# Side-chain changes in a minibinder against a FadR family regulator

The target, a DNA-binding FadR family transcriptional regulator from Enterobacteriaceae: MRSAVQRFRDLGIVVTRQGSGSYVSDHFTPRMLSNDPRPIMHLSREEFHDMMIFRQTVEFKCVELAVTHATDEDILQPEQALNNMLINKGDYKKYSEADYAFHLAIVRASHKSVFYNVMNSIKDIYYYYLEELNRALGITLESVEAHIKVYMSIKNRDASTAVKVLNEAMSENVTAIDKIKAKTDRD

The starting design, a 67-residue minibinder: DLTKEQKKDLKEFLRRMAKIMFEESGLPDEFNDEIFEEILGRPEDEENYVFFMRIIMEKIEKLRRKR

Folding the sequences together gives this model.
Amino acid sequence: MRSAVQRFRDLGIVVTRQGSGSYVSDHFTPRMLSNDPRPIMHLSREEFHDMMIFRQTVEFKCVELAVTHATDEDILQPEQALNNMLINKGDYKKYSEADYAFHLAIVRASHKSVFYNVMNSIKDIYYYYLEELNRALGITLESVEAHIKVYMSIKNRDASTAVKVLNEAMSENVTAIDKIKAKTDRD
Amino acid sequence: DLTKEQKKDLKEFLRRMAKIMFEESGLPDEFNDEIFEEILGRPEDEENYVFFMRIIMEKIEKLRRKR
């Protein structure tokens, strides 16, 4: 079975450099710089949906557990990641790196080491997925508000609100991706 | 380095985010332009941007204790 990372390398989407890790190739054009309303997306609809299912399975549970188990020290990591998202809202690559760090920090705050290890082991694919999502959909006020609300809900120990906000944001992303892919597939 | 326009755009964006954080903390009436300028200060004060979330949350916590 070929790994998702290897598939991305075979497609020329991800380039691996010794000592630097993997990165997205320079030929990608941000959606904001194009007059074409249908941005170029290298991940298939199925690949986006697979990652959404993974996130719903693992991250929703980790958010619930973080509400219960996160210490005050644990909360500082997603706080700093969110800060980095805010100050980098104009740079989708740096924003997406901080977006990944935010989600990883919440998984860490759940204190379930198996989930953290799995999440960390797929970081290259997850990071690339977030870059594609943020490039294709743009960095909207609603998306940033959702991250703030998730953070605040965990800090306030409100699991139902945290999961509700995250689920709504992911459902909107699925809908938006389906619309982009439907337009690309039409004749 | 950010351009003058990019810095202005970022500051406006951060103002909207600070307002949301005050609202989510039950302090919607405590947020105003004077409090935001106190928190973010001068554009050359890079430390305030790097620790924006921490500075906002410390201000919110302080206002909650006064209540």

The site is largely helical. From binder helix 1, L10, F13, L14 and M17 cover a hydrophobic patch formed by target L86, I87, L141, V144 and I148. Binder helix 3 makes backbone hydrogen bonds with target N83, places M53 beside them, and forms salt bridges from R54 to target E79 and from E61 to target K155. All structures and binding effects here come from computation rather than measurement.

Mutant 1. Carrying K19R/V50Q/M57N, the binder is predicted to attach more firmly than the starting design. N57 gives up methionine's packing against target M152 and K155 but hydrogen-bonds to E79 and Y151, partners well suited to an amide. Q50 keeps the backbone hydrogen bond with target N83 and adds one with Q80, while position 19 has no lasting contact in either form. The new bonds plausibly explain the gain, although no change is tested alone. All three are carried forward.

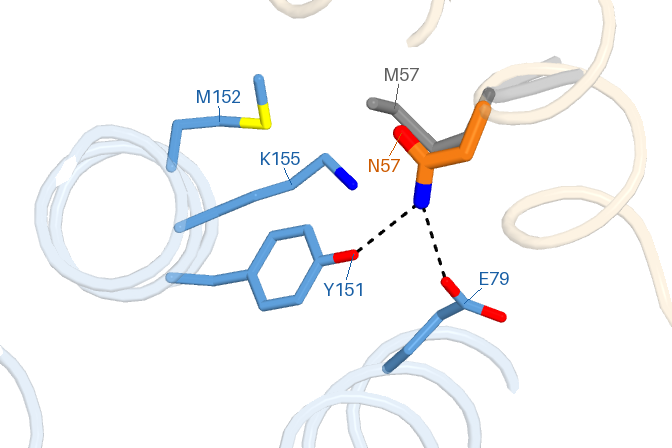
M57N beside target E79, Y151, M152 and K155, with the old side chain gray, the new one orange and target residues blue. Dashes in these pictures mark polar contacts in a single prediction; only those that persist from model to model count as bonds in the text.

Mutant 2. After M53N/N57E, the binder is expected to bind much more loosely than the best design so far. The mutant cannot be placed reliably on the target. M53 normally lies against target E79, L82, N83, L86 and Y151, a surface that a short, polar asparagine probably cannot cover. E57 would also bring a negative charge close to target E79.

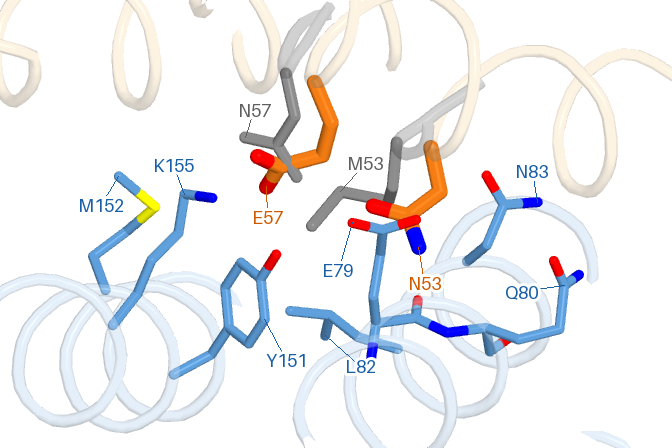
M53N/N57E, laid onto the earlier design's pose, near target E79, L82, N83 and Y151.

Mutant 3. For F13T/F36L/F52Q, computed binding is far lower, and no dependable complex emerges. Both F13 and F52 ordinarily touch target L86, with F13 also reaching K89, L141 and V144, whereas F36 has no stable contact. Replacing the two interface rings with polar groups likely strips cover from the hydrophobic patch.

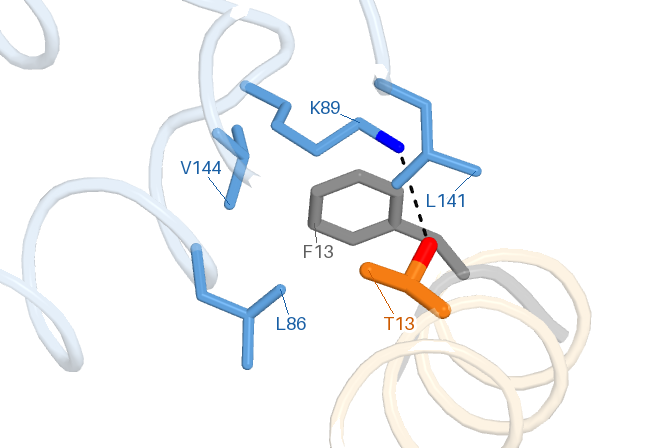
F13T with target L86, K89, L141 and V144.

Mutant 4. The L10N/Y49W/N57S mutant's affinity is estimated to be far below that of the best design so far. Its binding geometry is uncertain, so only the earlier contacts offer clues. Asparagine is a poor substitute for leucine against target I87, and serine may be too short to bridge target E79 and Y151. Tryptophan could disturb the backbone hydrogen bond with target N83.

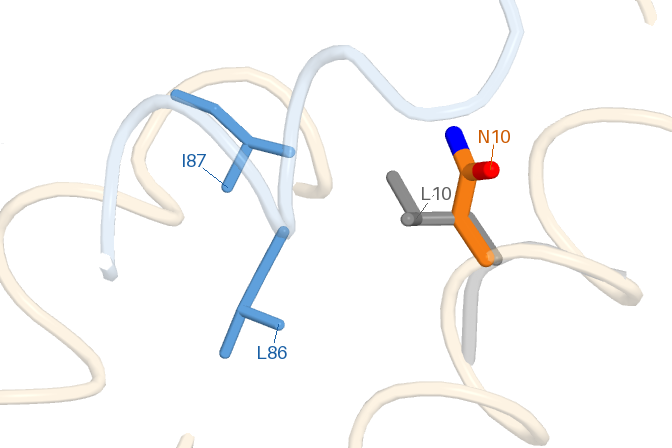
L10N, laid onto the earlier design's pose, near target L86 and I87.

Mutant 5. Set against the best design so far, L10Y/E24D is predicted to bind much more weakly. No trustworthy placement is found. Tyrosine may be too bulky where L10 meets target I87, and the shorter aspartate may not reach target M152 as E24 does.

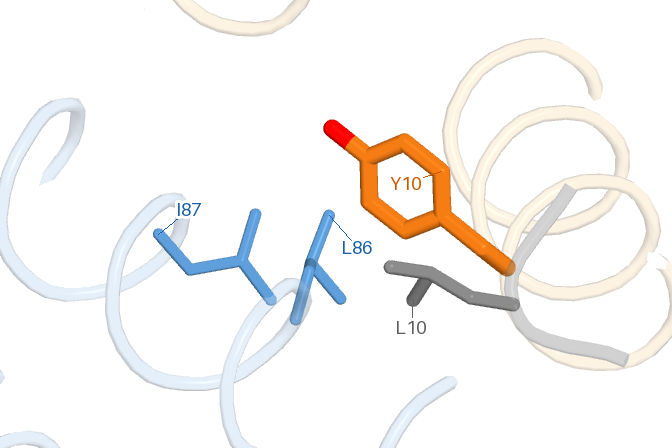
L10Y, superposed on the earlier design's pose, beside target L86 and I87.

Mutant 6. With L10F/N57F, the binder is expected to attach far less firmly, and its position on the target is unresolved. Phenylalanine cannot reproduce the side-chain hydrogen bonds from N57 to target E79 and Y151. At position 10 it remains hydrophobic, but its ring may fit target I87 less well than leucine.

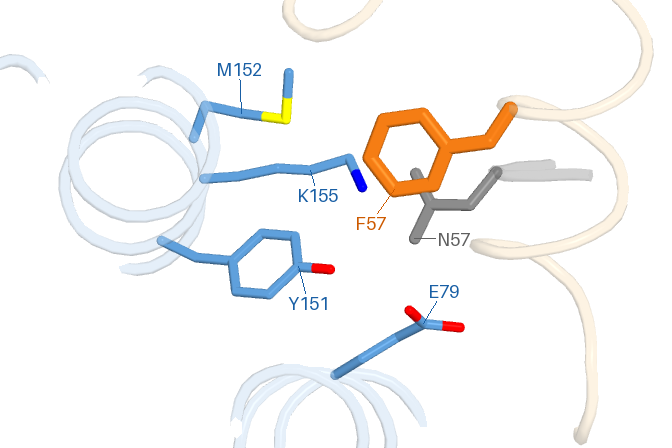
N57F with target E79, Y151, M152 and K155.

Mutant 7. After M17V/I20T/F51E, the modelled binder holds more loosely. V17 retains target L86 and I148 but no longer reaches V144. T20 hydrogen-bonds to target E145, where isoleucine packed, and position 51 stays marginal. Elsewhere, Q50 loses its bond with target Q80, and R54 its salt bridge with target E79. Thinner packing and these lost polar links may outweigh the new bond.

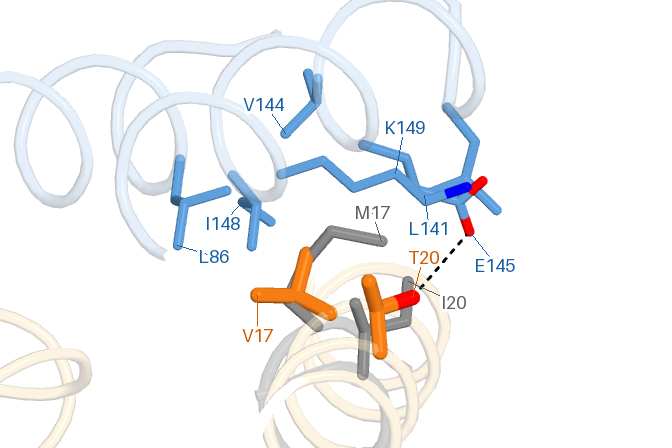
M17V/I20T with target L86, V144, E145 and I148.

Mutant 8. For F13N/M17F/E24K, predicted binding is much lower, with no convincing bound arrangement. N13 removes a ring from the hydrophobic patch, while F17 adds a rigid one where flexible methionine fits target L86, V144 and I148. K24 reverses a charge beside target M152. Any of these could contribute.

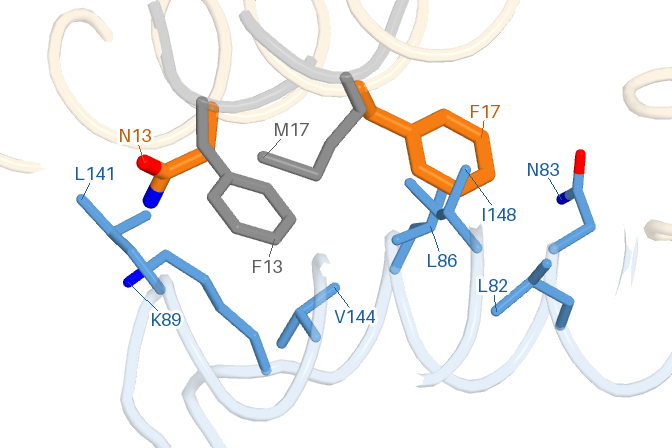
F13N/M17F, laid onto the earlier design's pose, near target L86, K89, L141, V144 and I148.

Mutant 9. The affinity of L10A/F13I/E61D is estimated to be far lower than that of the best design so far. A10 loses target I87, and I13 keeps target K89 and L141 but loses L86 and V144. L14 also leaves target L86, and Q50 loses its bond with target Q80. D61 preserves the salt bridge to target K155. New contacts, including a hydrogen bond from R64 to target N156, apparently cannot offset the lost hydrophobic packing.

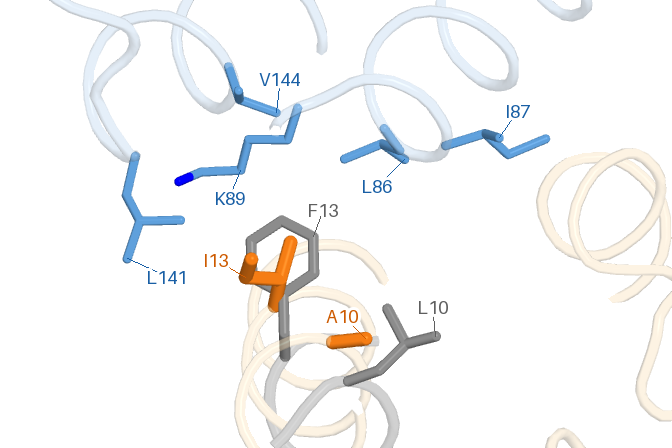
L10A/F13I with target L86, I87, K89, L141 and V144.

Mutant 10. Compared with the best design so far, M17L/Q50V is computed to bind much more weakly. L17 keeps methionine's partners and adds target L141, while the return to V50 removes the backbone hydrogen bond with target Q80. That bond or leucine's branched shape may matter, but the contacts do not readily explain so large a drop.

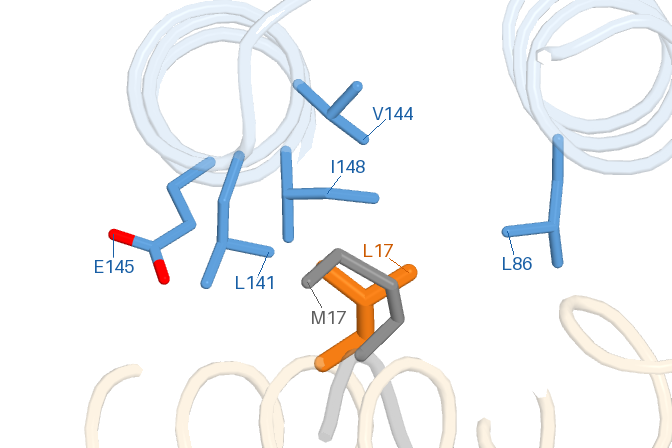
M17L with target L86, L141, V144 and I148.

Mutant 11. Carrying F13T/Q50L/N57F, the binder is predicted to attach far less firmly, and its contacts cannot be assigned with confidence. The chemistry appears mismatched on both helices. A small polar threonine faces the hydrophobic patch, while nonpolar residues replace those bonding with target Q80, N83, E79 and Y151.

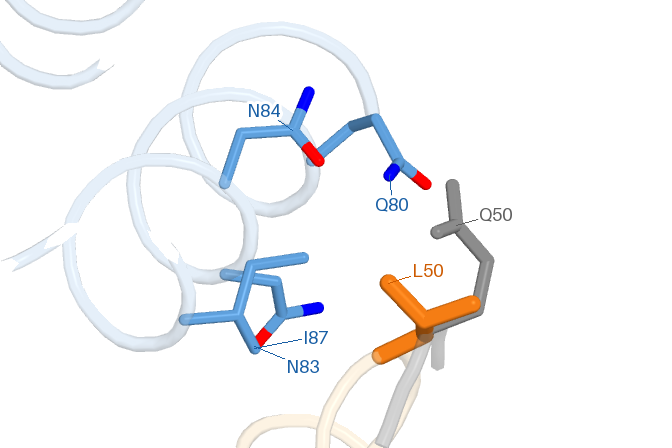
Q50L with target Q80, N83, N84 and I87.

Mutant 12. After L10I/L14F/E61K, the binder is expected to bind much more loosely, without a well-defined orientation. K61 replaces the acidic partner of target K155 with a like charge, which probably repels it. The other changes stay hydrophobic but reshape the surface offered to target I87 and L86.

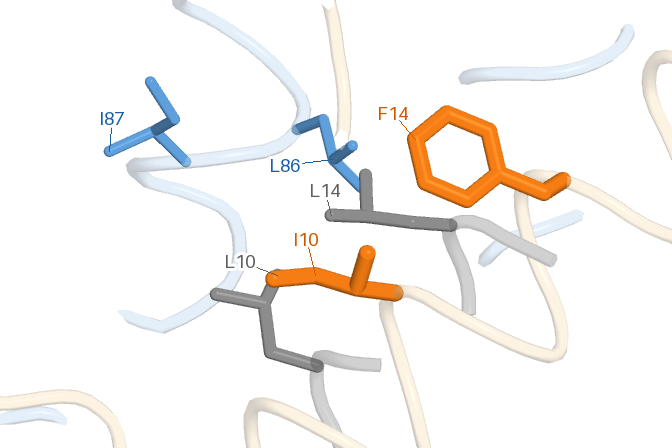
L10I/L14F with target L86 and I87.

Mutant 13. For F13I/F52I/R64K, modelled binding is far lower, and the complex is too uncertain to interpret. R64 only grazes target N156 beforehand, and lysine keeps its charge. The loss of both rings around target L86 is therefore the likelier cause, suggesting that size and shape matter as well as hydrophobicity.

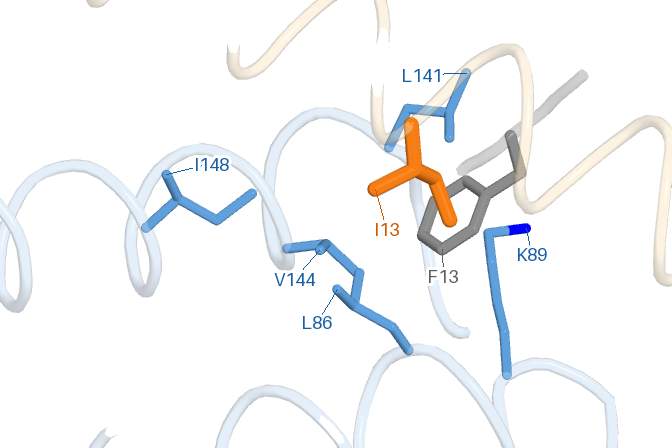
F13I with target L86, K89, L141 and V144.

Mutant 14. The F52N/N57L/E61F mutant's estimated affinity falls far below that of the best design so far. No reliable binding mode is found. Each change removes chemistry used in an existing contact: the ring against target L86, the amide bonded to target E79 and Y151, and the carboxylate paired with target K155.

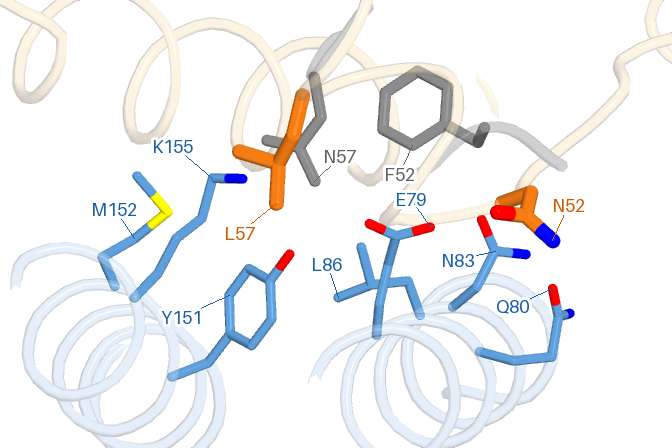
F52N/N57L, laid onto the earlier design's pose, near target E79, N83, L86 and Y151.

Mutant 15. Set against the best design so far, I20T/E61D is predicted to bind much more tightly. Position 20 shifts its packing from target E145 to I148, a natural partner for threonine's methyl group. D61 keeps the salt bridge to target K155, and R64 gains a hydrogen bond to target N156. The shorter side chains may let the helices settle more favorably. Each change also appears in a losing mutant (7 and 9), where companion changes may have masked a benefit, so neither can take the credit alone. Both are carried forward.

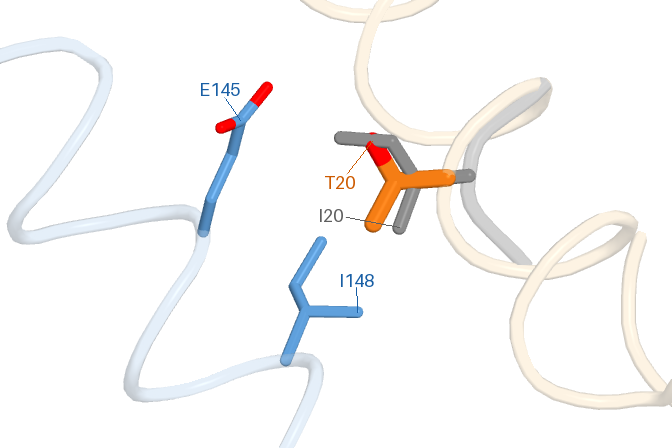
I20T with target E145 and I148.

Mutant 16. With M17V/K62E, the binder is expected to attach far less firmly than mutant 15. V17 keeps target L86 and I148 but loses V144 and E145, and position 62 makes no lasting contact either way. T20 gains a hydrogen bond to target E145, but M21, Q50 and D61 lose their links to target M152, Q80 and K155, respectively. The resemblance to mutant 7 suggests that valine is too short here, though the charge reversal may contribute.

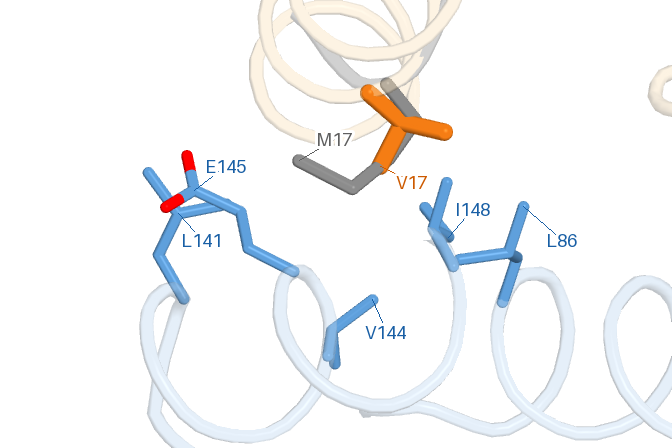
M17V with target L86, V144, E145 and I148.

The best design overall is mutant 15, which carries K19R/I20T/V50Q/M57N/E61D. It has a confidently modelled interface and is predicted to bind far better than the starting design.

Its sequence: DLTKEQKKDLKEFLRRMARTMFEESGLPDEFNDEIFEEILGRPEDEENYQFFMRIINEKIDKLRRKR

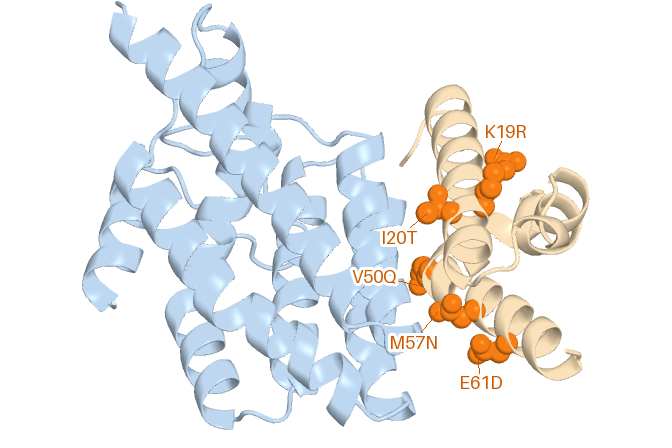
The final complex, with the target pale blue, the binder pale orange and side chains that differ from the start as orange spheres.

Against this target, the predictions favor full hydrophobic coverage bordered by matched polar groups. On the binder, that means phenylalanines at 13 and 52 and leucines at 10 and 14 around target L86 and I87. It also means long, flexible methionines at 17, reaching target V144 and I148, and at 53, against target L82 and Y151. At the border, they favor Q50 by target Q80 and N83, N57 bonded to target E79 and Y151, and a compact T20 against target I148. R54 and an acid at 61, aspartate in the best design, complement target E79 and K155. They disfavor smaller, polar or reshaped residues at the main packing positions, nonpolar residues at 50 and 57, and loss of the negative charge at 61. Because every mutant combines changes, these preferences for single positions remain inferences.